Designing a minibinder against an F5/8 type C domain-containing protein

The target is an F5/8 type C domain-containing protein from the Terrabacteria group.

Target sequence: MRESQTAVLERGAILHDQLATEPFEVAWADQARWFVQFLTPDDAEVTITVQVSPDGLTWVDHEITPRVVVADGMTTVPVSDLGHWIRLVLRRTGGSNPPLTRIYLTLKE

Starting binder sequence: HRTFQELLSDEEYERLHSLQKRQFEEAGYASDADELARYAIERTEDVLRDRQEEMGLSDERYKAQAKAYLVWLAERIIQ

Structure prediction before any mutation:
């Protein structure tokens, strides 16, 4: 049986300007998928960037093109080639009511 | 394994955040990631010590996860 997990990387934070999720070690996993949920909607654009790291301390952007979405509802970003550590960075542009944001990561061996 | 977002209450997070902020202000500052990580681990390891079982990690993996978390928290504080 292959291992799988759903992890909560952010229970609920107001996305004022920028937010990075806590570092998470993923060397055991082969595939991942982020879910970003905007619990309170806003007209803002949010740029979602996946980052990876060899040691959880120093980060670079993953090859995946950053996703730009409106801060409303739920969106998802699949990731392959995870590296050892992974995180998500969200940056808000515009809008009037910074959204309450929740972030999940699902992982599969 | 679990995340620190899953394990720490808002109150615990705020206490840890305030503690590290006060220590950085008193210490002046660390100039690179290794110094920052060592400082964070030495000062706040006791705060996180009892979380290993709940997080579901071996000793080595827990130490790495806790170190990375404390460095990440430090970076959020100085920004």
């Amino acid at each position: 049986m292959r291992e799988s997990q759903t992890a909560v990387l952010e229970r609920g934070a107001i996305l004022h300007d920028q937010l990075a999720t806590e570092p998470f070690e993923v060397a055991w996993a082969d595939q991942a998928r982020w879910f970003v949920q905007f619990l309170t909607p806003d007209d803002a654009e949010v740029t979602i960037t996946v980052q990876v790291s060899p040691d959880g301390l120093t980060w670079v952007d993953h090859e995946i093109t950053p996703r730009v979405v409106v801060a409303d509802g739920m969106t998802t970003v699949p990731v392959s080639d995870l590296g050892h550590w992974i995180r998500l960075v969200l940056r808000r542009t515009g809008g009037s009511n910074p959204p309450l944001t929740r972030i999940y990561l699902t992982l599969k061996e | 394994h679990r995340t620190f977002q899953e394990l720490l209450s808002d109150e615990e997070y705020e206490r840890l955040h305030s503690l590290q902020k006060r220590q950085f202000e008193e210490a002046g500052y660390a100039s690179d990631a290794d110094e920052l990580a060592r400082y964070a681990i030495e000062r706040t390891e006791d705060v996180l010590r009892d979380r290993q079982e709940e997080m579901g990690l071996s000793d080595e993996r827990y130490k790495a996860q806790a170190k990375a978390y404390l460095v990440w928290l430090a970076e959020r504080i100085i920004q």

All structures and binding outcomes here are computed predictions, not measurements.

1. The starting binder, the initial baseline, receives His1Tyr, Gln5Lys and Trp72Ile. Binder His1 touches target Gln5, Phe24 and Glu25, binder Gln5 touches target Leu9 through Arg11 and Glu22, and Trp72, on helix 3, lies along target Ala20 through Pro23. Predicted binding drops sharply, and the baseline stands. The variant cannot be placed reliably on the target. Losing the broad tryptophan ring may matter, but the mutations cannot be separated.

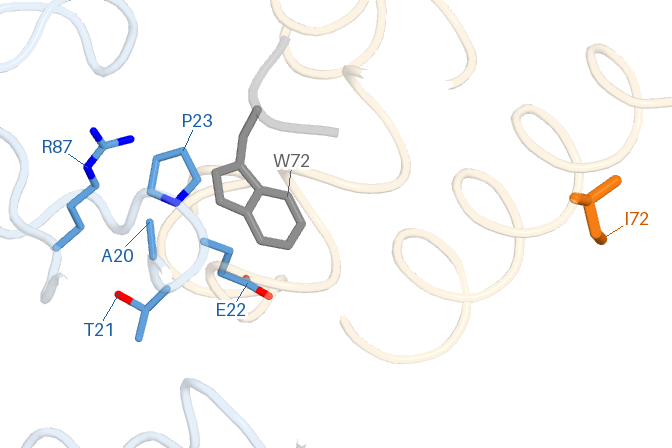
Trp72Ile overlaid on the baseline pose, with the old side chain gray, the new one orange, and target Ala20 through Pro23 and Arg87 blue. Here and below, any dashes link polar atoms that lie close in one sampled model; a bond that most other predictions lack is treated as absent in the text.

2. This design combines Glu6Lys, Gln65Asn and Trp72Tyr. Besides the tryptophan, it replaces binder Glu6, which touches target Val8, and Gln65 of helix 3, which rests against target Trp85 and hydrogen-bonds to the target backbone at Pro23 and Glu25. The variant is predicted to engage the target far less strongly than the baseline and is discarded. No dependable pose emerges to show which mutation is responsible.

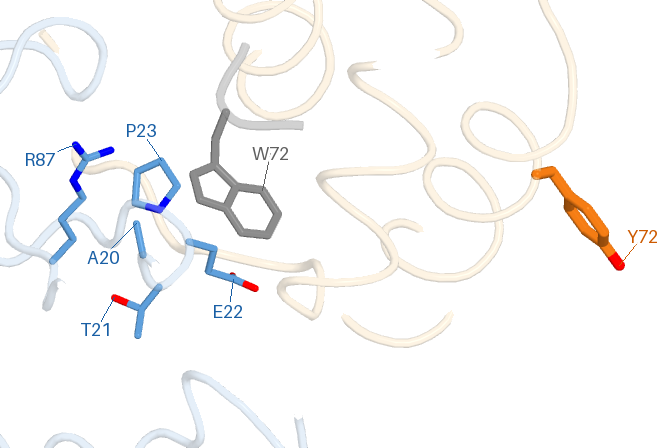
Trp72Tyr overlaid on the baseline pose, beside target Ala20 through Pro23 and Arg87.

3. Here Trp72Tyr accompanies Asp10Gln and Lys67Tyr. Binder Asp10, on helix 1, forms a salt bridge with target Arg11, while Lys67, on helix 3, grazes target Leu57. The modelled association is far weaker than in the baseline, which is retained. The binder's placement is again uncertain. Every variant so far replaces Trp72, which casts suspicion on that change without isolating it.

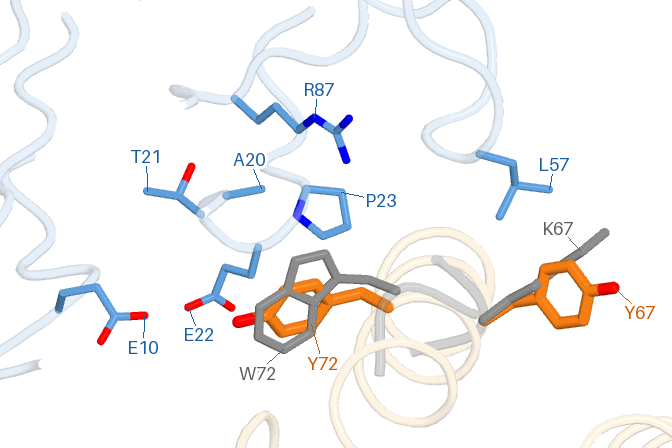
Trp72Tyr and Lys67Tyr, with target residues including Ala20 through Pro23 and Leu57.

4. Gln23Arg changes a helix 1 residue with no lasting target contact. Predicted binding drops, and the mutation is set aside. The arginine makes no steady contact either, yet the binder shifts: its Arg51 gains a salt bridge with target Glu22, while its His1 releases target Gln5, Phe24 and Glu25. Any effect of the added charge appears indirect.

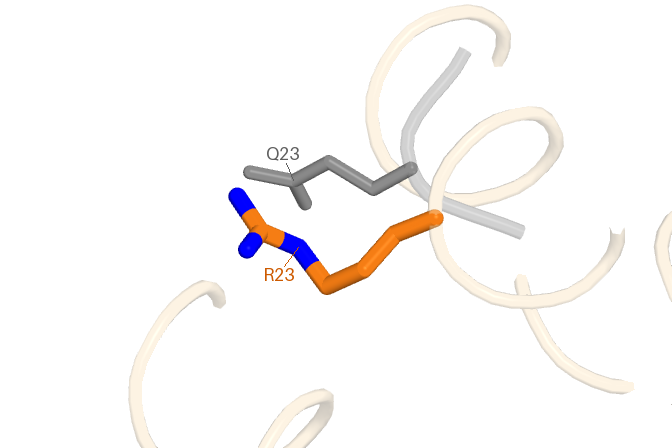
Gln23Arg with the earlier binder overlaid on the new pose and no target residue near enough to draw.

5. Ala64Leu and Gln65Tyr enlarge neighbouring helix 3 residues that both lie against target Trp85. The variant is expected to engage the target far less strongly than the baseline, so neither mutation is kept. It has no well-defined pose. Crowding near target Trp85 is possible, though there are no contacts to confirm it.

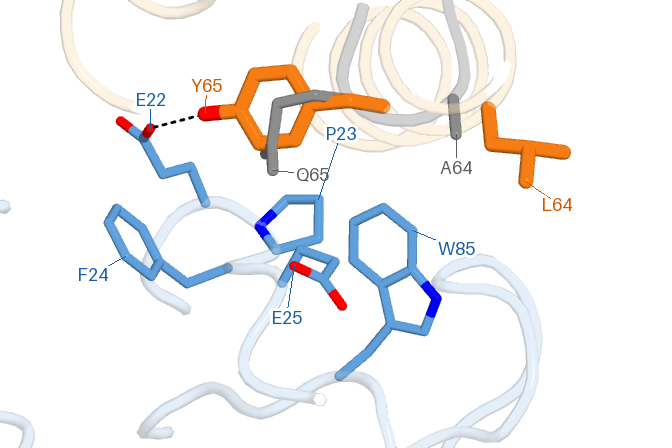
Gln65Tyr and Ala64Leu, with target Glu22 through Glu25 and Trp85.

6. Gln65Tyr is now made alone, replacing the amide that hydrogen-bonds to the backbone of target Pro23 and Glu25. The computed association is far weaker than in the baseline, which stays. No trustworthy pose reveals the cause, but in this sequence the tyrosine is enough to do the damage without Ala64Leu.

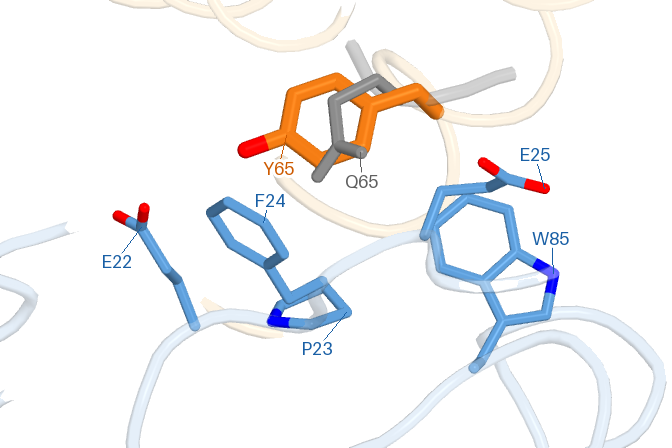
Gln65Tyr, with target Glu22 through Glu25 and Trp85.

7. Gln65Tyr is combined with Gln20Ala on helix 1 and Tyr39Glu on helix 2, where neither original residue holds a target contact. Predicted binding rises, and this design becomes the baseline. Binder Tyr65 lies against target Glu25 and Trp85 and hydrogen-bonds to the Glu25 backbone, while the other new residues make no steady contact. The pose shifts, pairing binder Arg51 with target Glu22 and releasing binder His1. Design 4 makes the same exchange with the opposite outcome, so it is not a sufficient explanation. Comparison with design 6 suggests that one or both accompanying mutations help the binder accommodate the aromatic ring.

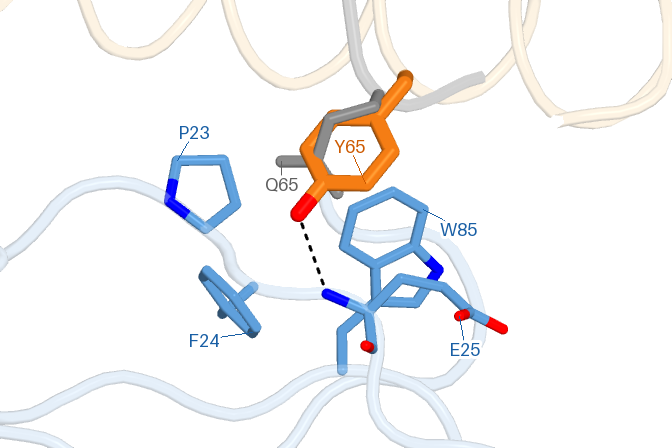
Gln65Tyr, with target Pro23, Phe24, Glu25 and Trp85.

8. Ala64Ser and Arg76Ile alter helix 3, where Ala64 now only brushes target Trp85 and Arg76 forms a salt bridge with target Glu10. The variant is predicted to engage the target less strongly than the baseline and is dropped. The serine keeps the marginal contact, whereas the isoleucine holds none. The lost charge pair is the likelier cause, although it is not tested alone.

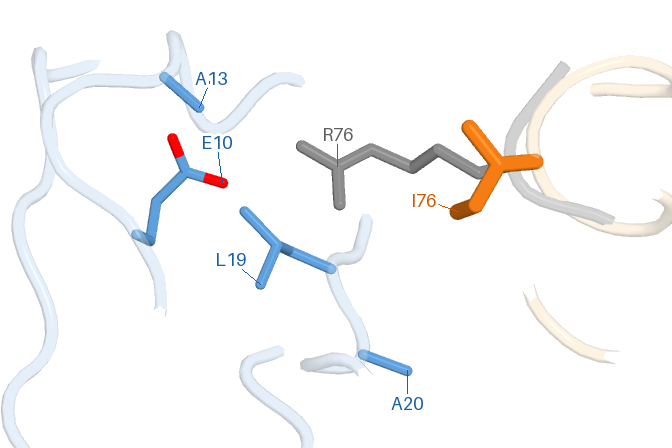
Arg76Ile, with target Glu10, Ala13, Leu19 and Ala20.

9. Trp72Ala removes the binder ring that covers target Thr21, Glu22 and Pro23 and hydrogen-bonds to the target backbone at Ala20 and Thr21. Predicted binding falls steeply, so the tryptophan stays. Alanine reaches only target Pro23, and a new hydrogen bond from binder Arg76 to the target Ala20 backbone does not compensate. This single mutation isolates Trp72, whose indole probably suits the target loop by offering both a broad surface and a hydrogen-bond donor.

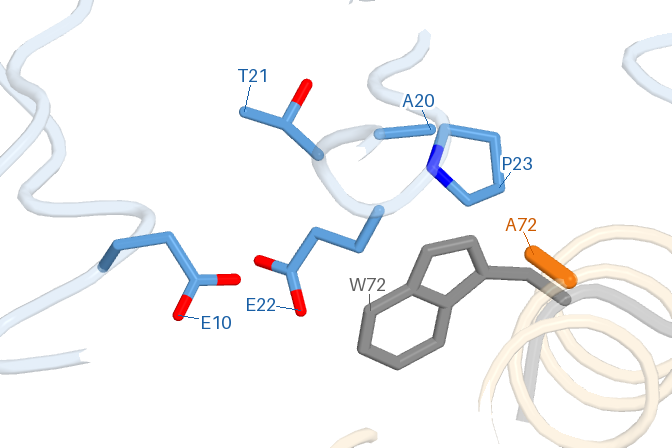
Trp72Ala, with target Glu10 and Ala20 through Pro23.

10. Val47Arg replaces a short helix 2 side chain that has no stable target contact. The modelled association is stronger than in the baseline, and the mutation is carried forward. Binder Arg47 forms a salt bridge with target Glu22. Arginine's length and positive charge probably let it use a carboxylate that valine can neither reach nor complement.

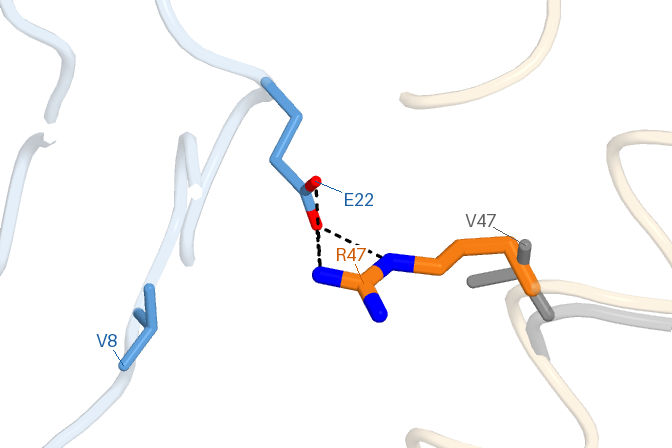
Val47Arg, with target Val8 and Glu22.

11. Leu70Val and Leu73Gln change helix 3 residues that make no persistent target contact. Predicted binding rises, giving a new baseline. Neither replacement engages the target directly. Elsewhere, binder Arg51 gains a hydrogen bond to the target Val8 backbone, binder Tyr69 gains hydrogen bonds to target Glu22 and the Pro23 backbone, and binder Lys67 leaves target Leu57. Altered packing within the binder may position its polar groups better, but neither mutation can be credited alone.

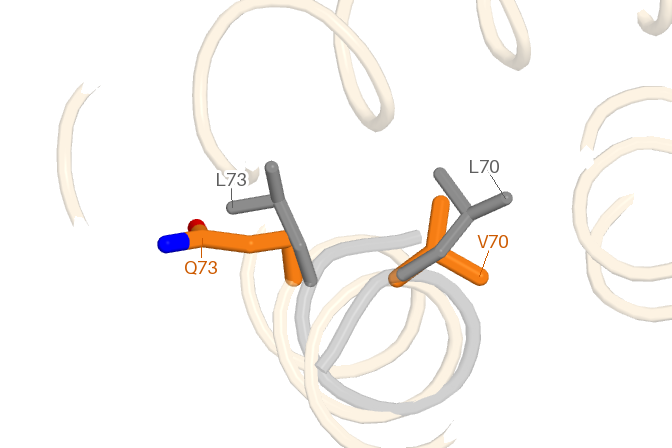
Leu70Val and Leu73Gln, with no target residue near enough to draw.

12. Arg51Leu is paired with Trp72Gln. Binder Arg51, on helix 2, contacts target Val8, Glu22 and Phe24, while Trp72 lies along target Ala20 through Pro23. The variant is computed to engage the target far less strongly than the baseline and is rejected. Leucine holds no contact, though glutamine still touches target Glu22 and Pro23 and hydrogen-bonds to the Thr21 backbone. Binder Glu75 loses its salt bridge with target Arg87, while binder Glu54 gains one with target Arg11 and binder Arg47 settles against target Glu22. The missing charge and missing ring plausibly both contribute.

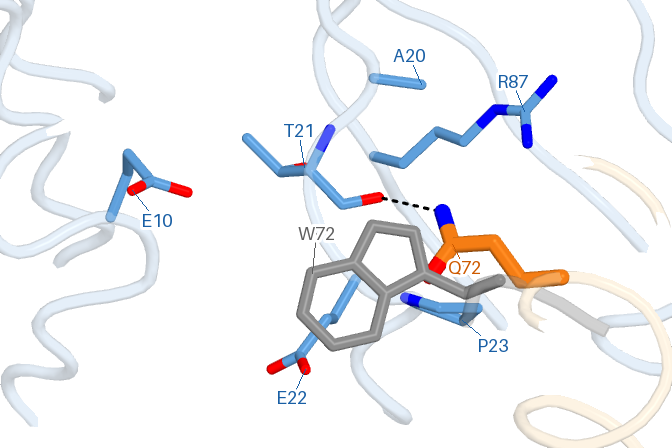
Trp72Gln, with target Glu10, Ala20 through Pro23 and Arg87.

13. Tyr65Phe, Tyr69Asn and Glu75Gln all fall on helix 3. Tyr65 contacts target Phe24, Glu25 and Trp85, Tyr69 covers and hydrogen-bonds to target Glu22 and Pro23, and Glu75 pairs with target Arg87. The predicted association is far weaker than in the baseline, which is kept. Phenylalanine preserves the packing but lacks the hydrogen bond to the target Glu25 backbone, asparagine scarcely reaches target Glu22, and glutamine loses the salt bridge. Any of these losses could contribute.

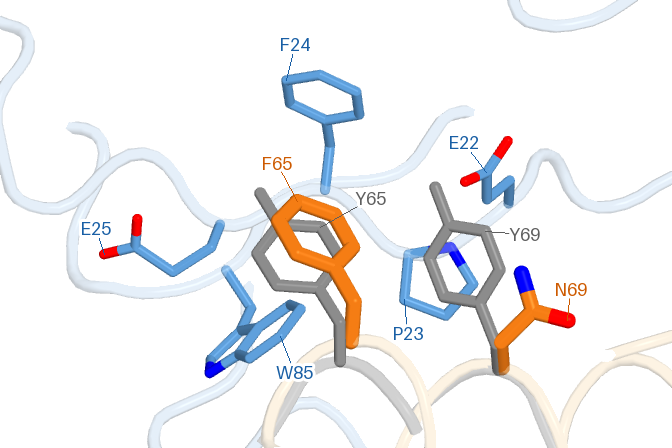
Tyr65Phe and Tyr69Asn, with target Glu22 through Glu25 and Trp85.

14. Arg51Pro replaces the binder arginine that pairs with target Glu22, leans on target Phe24 and hydrogen-bonds to the target Val8 backbone. Expected binding drops sharply, and the arginine is retained. Proline makes no steady contact, and binder Met55 loses its contact with target Gln5. Proline may distort helix 2, but leucine also forfeits this position's contacts, so their loss is the simpler explanation.

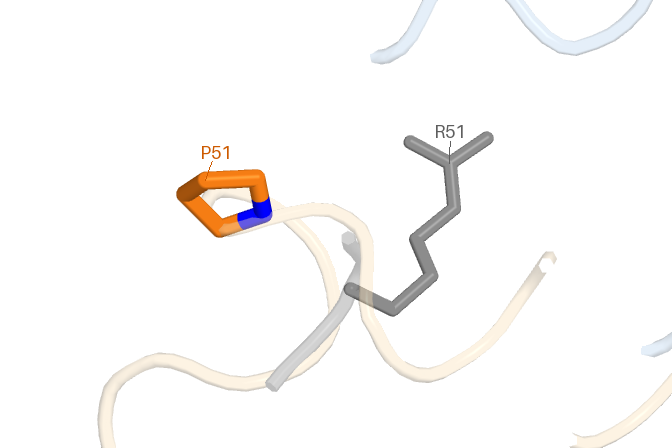
Arg51Pro with the earlier binder overlaid on the new pose and no target residue near enough to draw.

15. Tyr65Phe, which removes the hydroxyl near target Glu25, is combined with Gln79Phe at the binder's C terminus, where glutamine skims target Gln18. The variant is predicted to engage the target far less strongly than the baseline and is not adopted. Binder Phe79 rests against target Gln18, but Phe65 loses target Phe24 and the hydrogen bond to the Glu25 backbone. Binder Arg51 also releases target Val8 and Phe24, and binder Met55 releases target Gln5. Together with design 13, this suggests that the hydroxyl matters, though Tyr65Phe is never tested alone.

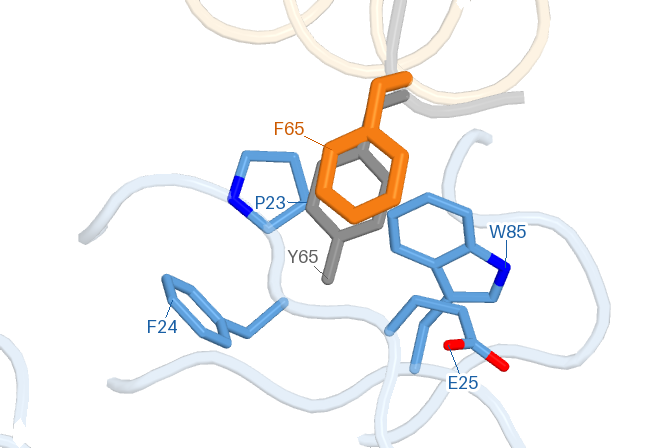
Tyr65Phe, with target Pro23, Phe24, Glu25 and Trp85.

16. Gln79Thr shortens the terminal binder residue that lightly touches target Gln18. The modelled association is about as strong as in the baseline, which remains unchanged. Threonine has no lasting contact, suggesting that the original one contributes little.

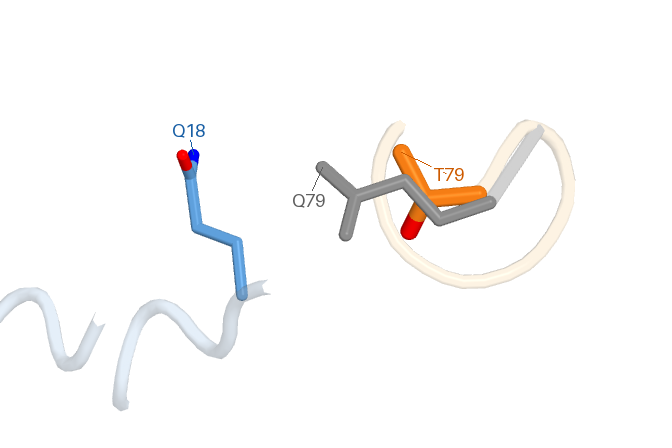
Gln79Thr, with target Gln18.

The best design overall is design 11, which carries Gln20Ala, Tyr39Glu, Val47Arg, Gln65Tyr, Leu70Val and Leu73Gln. Its interface is modelled with confidence, and its predicted binding is far stronger than that of the starting binder.

Final binder sequence: HRTFQELLSDEEYERLHSLAKRQFEEAGYASDADELAREAIERTEDRLRDRQEEMGLSDERYKAYAKAYVVWQAERIIQ

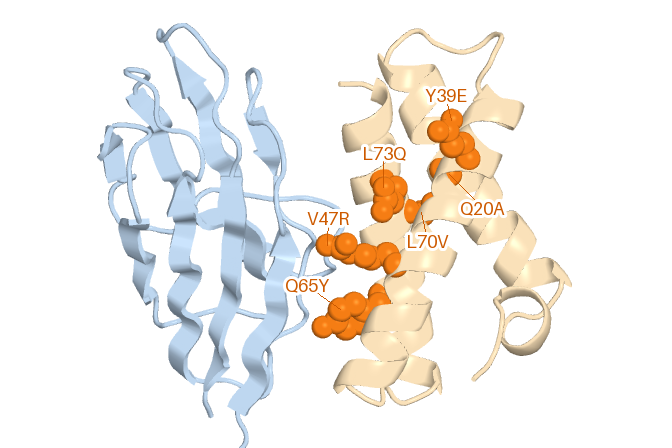
The final complex, with the target pale blue, the binder pale orange and side chains that differ from the start as orange spheres.

The predictions favor a binder that covers the target loop from Thr21 to Glu25 with aromatic side chains able to donate hydrogen bonds. Binder Trp72 has the most direct support, while Tyr65 and Tyr69 are supported by combined mutations, and Tyr65 is tolerated only with changes elsewhere. Small or nonpolar residues complete the modelled surface: binder Ala64 and Ala68 against target Trp85, Val71 against target Leu57, and Met55 against target Gln5 and Phe24.

They also favor complementary charges, especially binder arginines at 47 and 51 beside target Glu22. Binder Arg76 pairs with target Glu10, Glu75 with target Arg87, and the untested Arg61 with target Glu25. Changes to avoid are shrinking Trp72, placing proline at 51 and, with less certainty, removing the tyrosine hydroxyls or the charges at 51, 75 and 76. Positions outside the interface also deserve attention, since changing them can raise or lower predicted binding.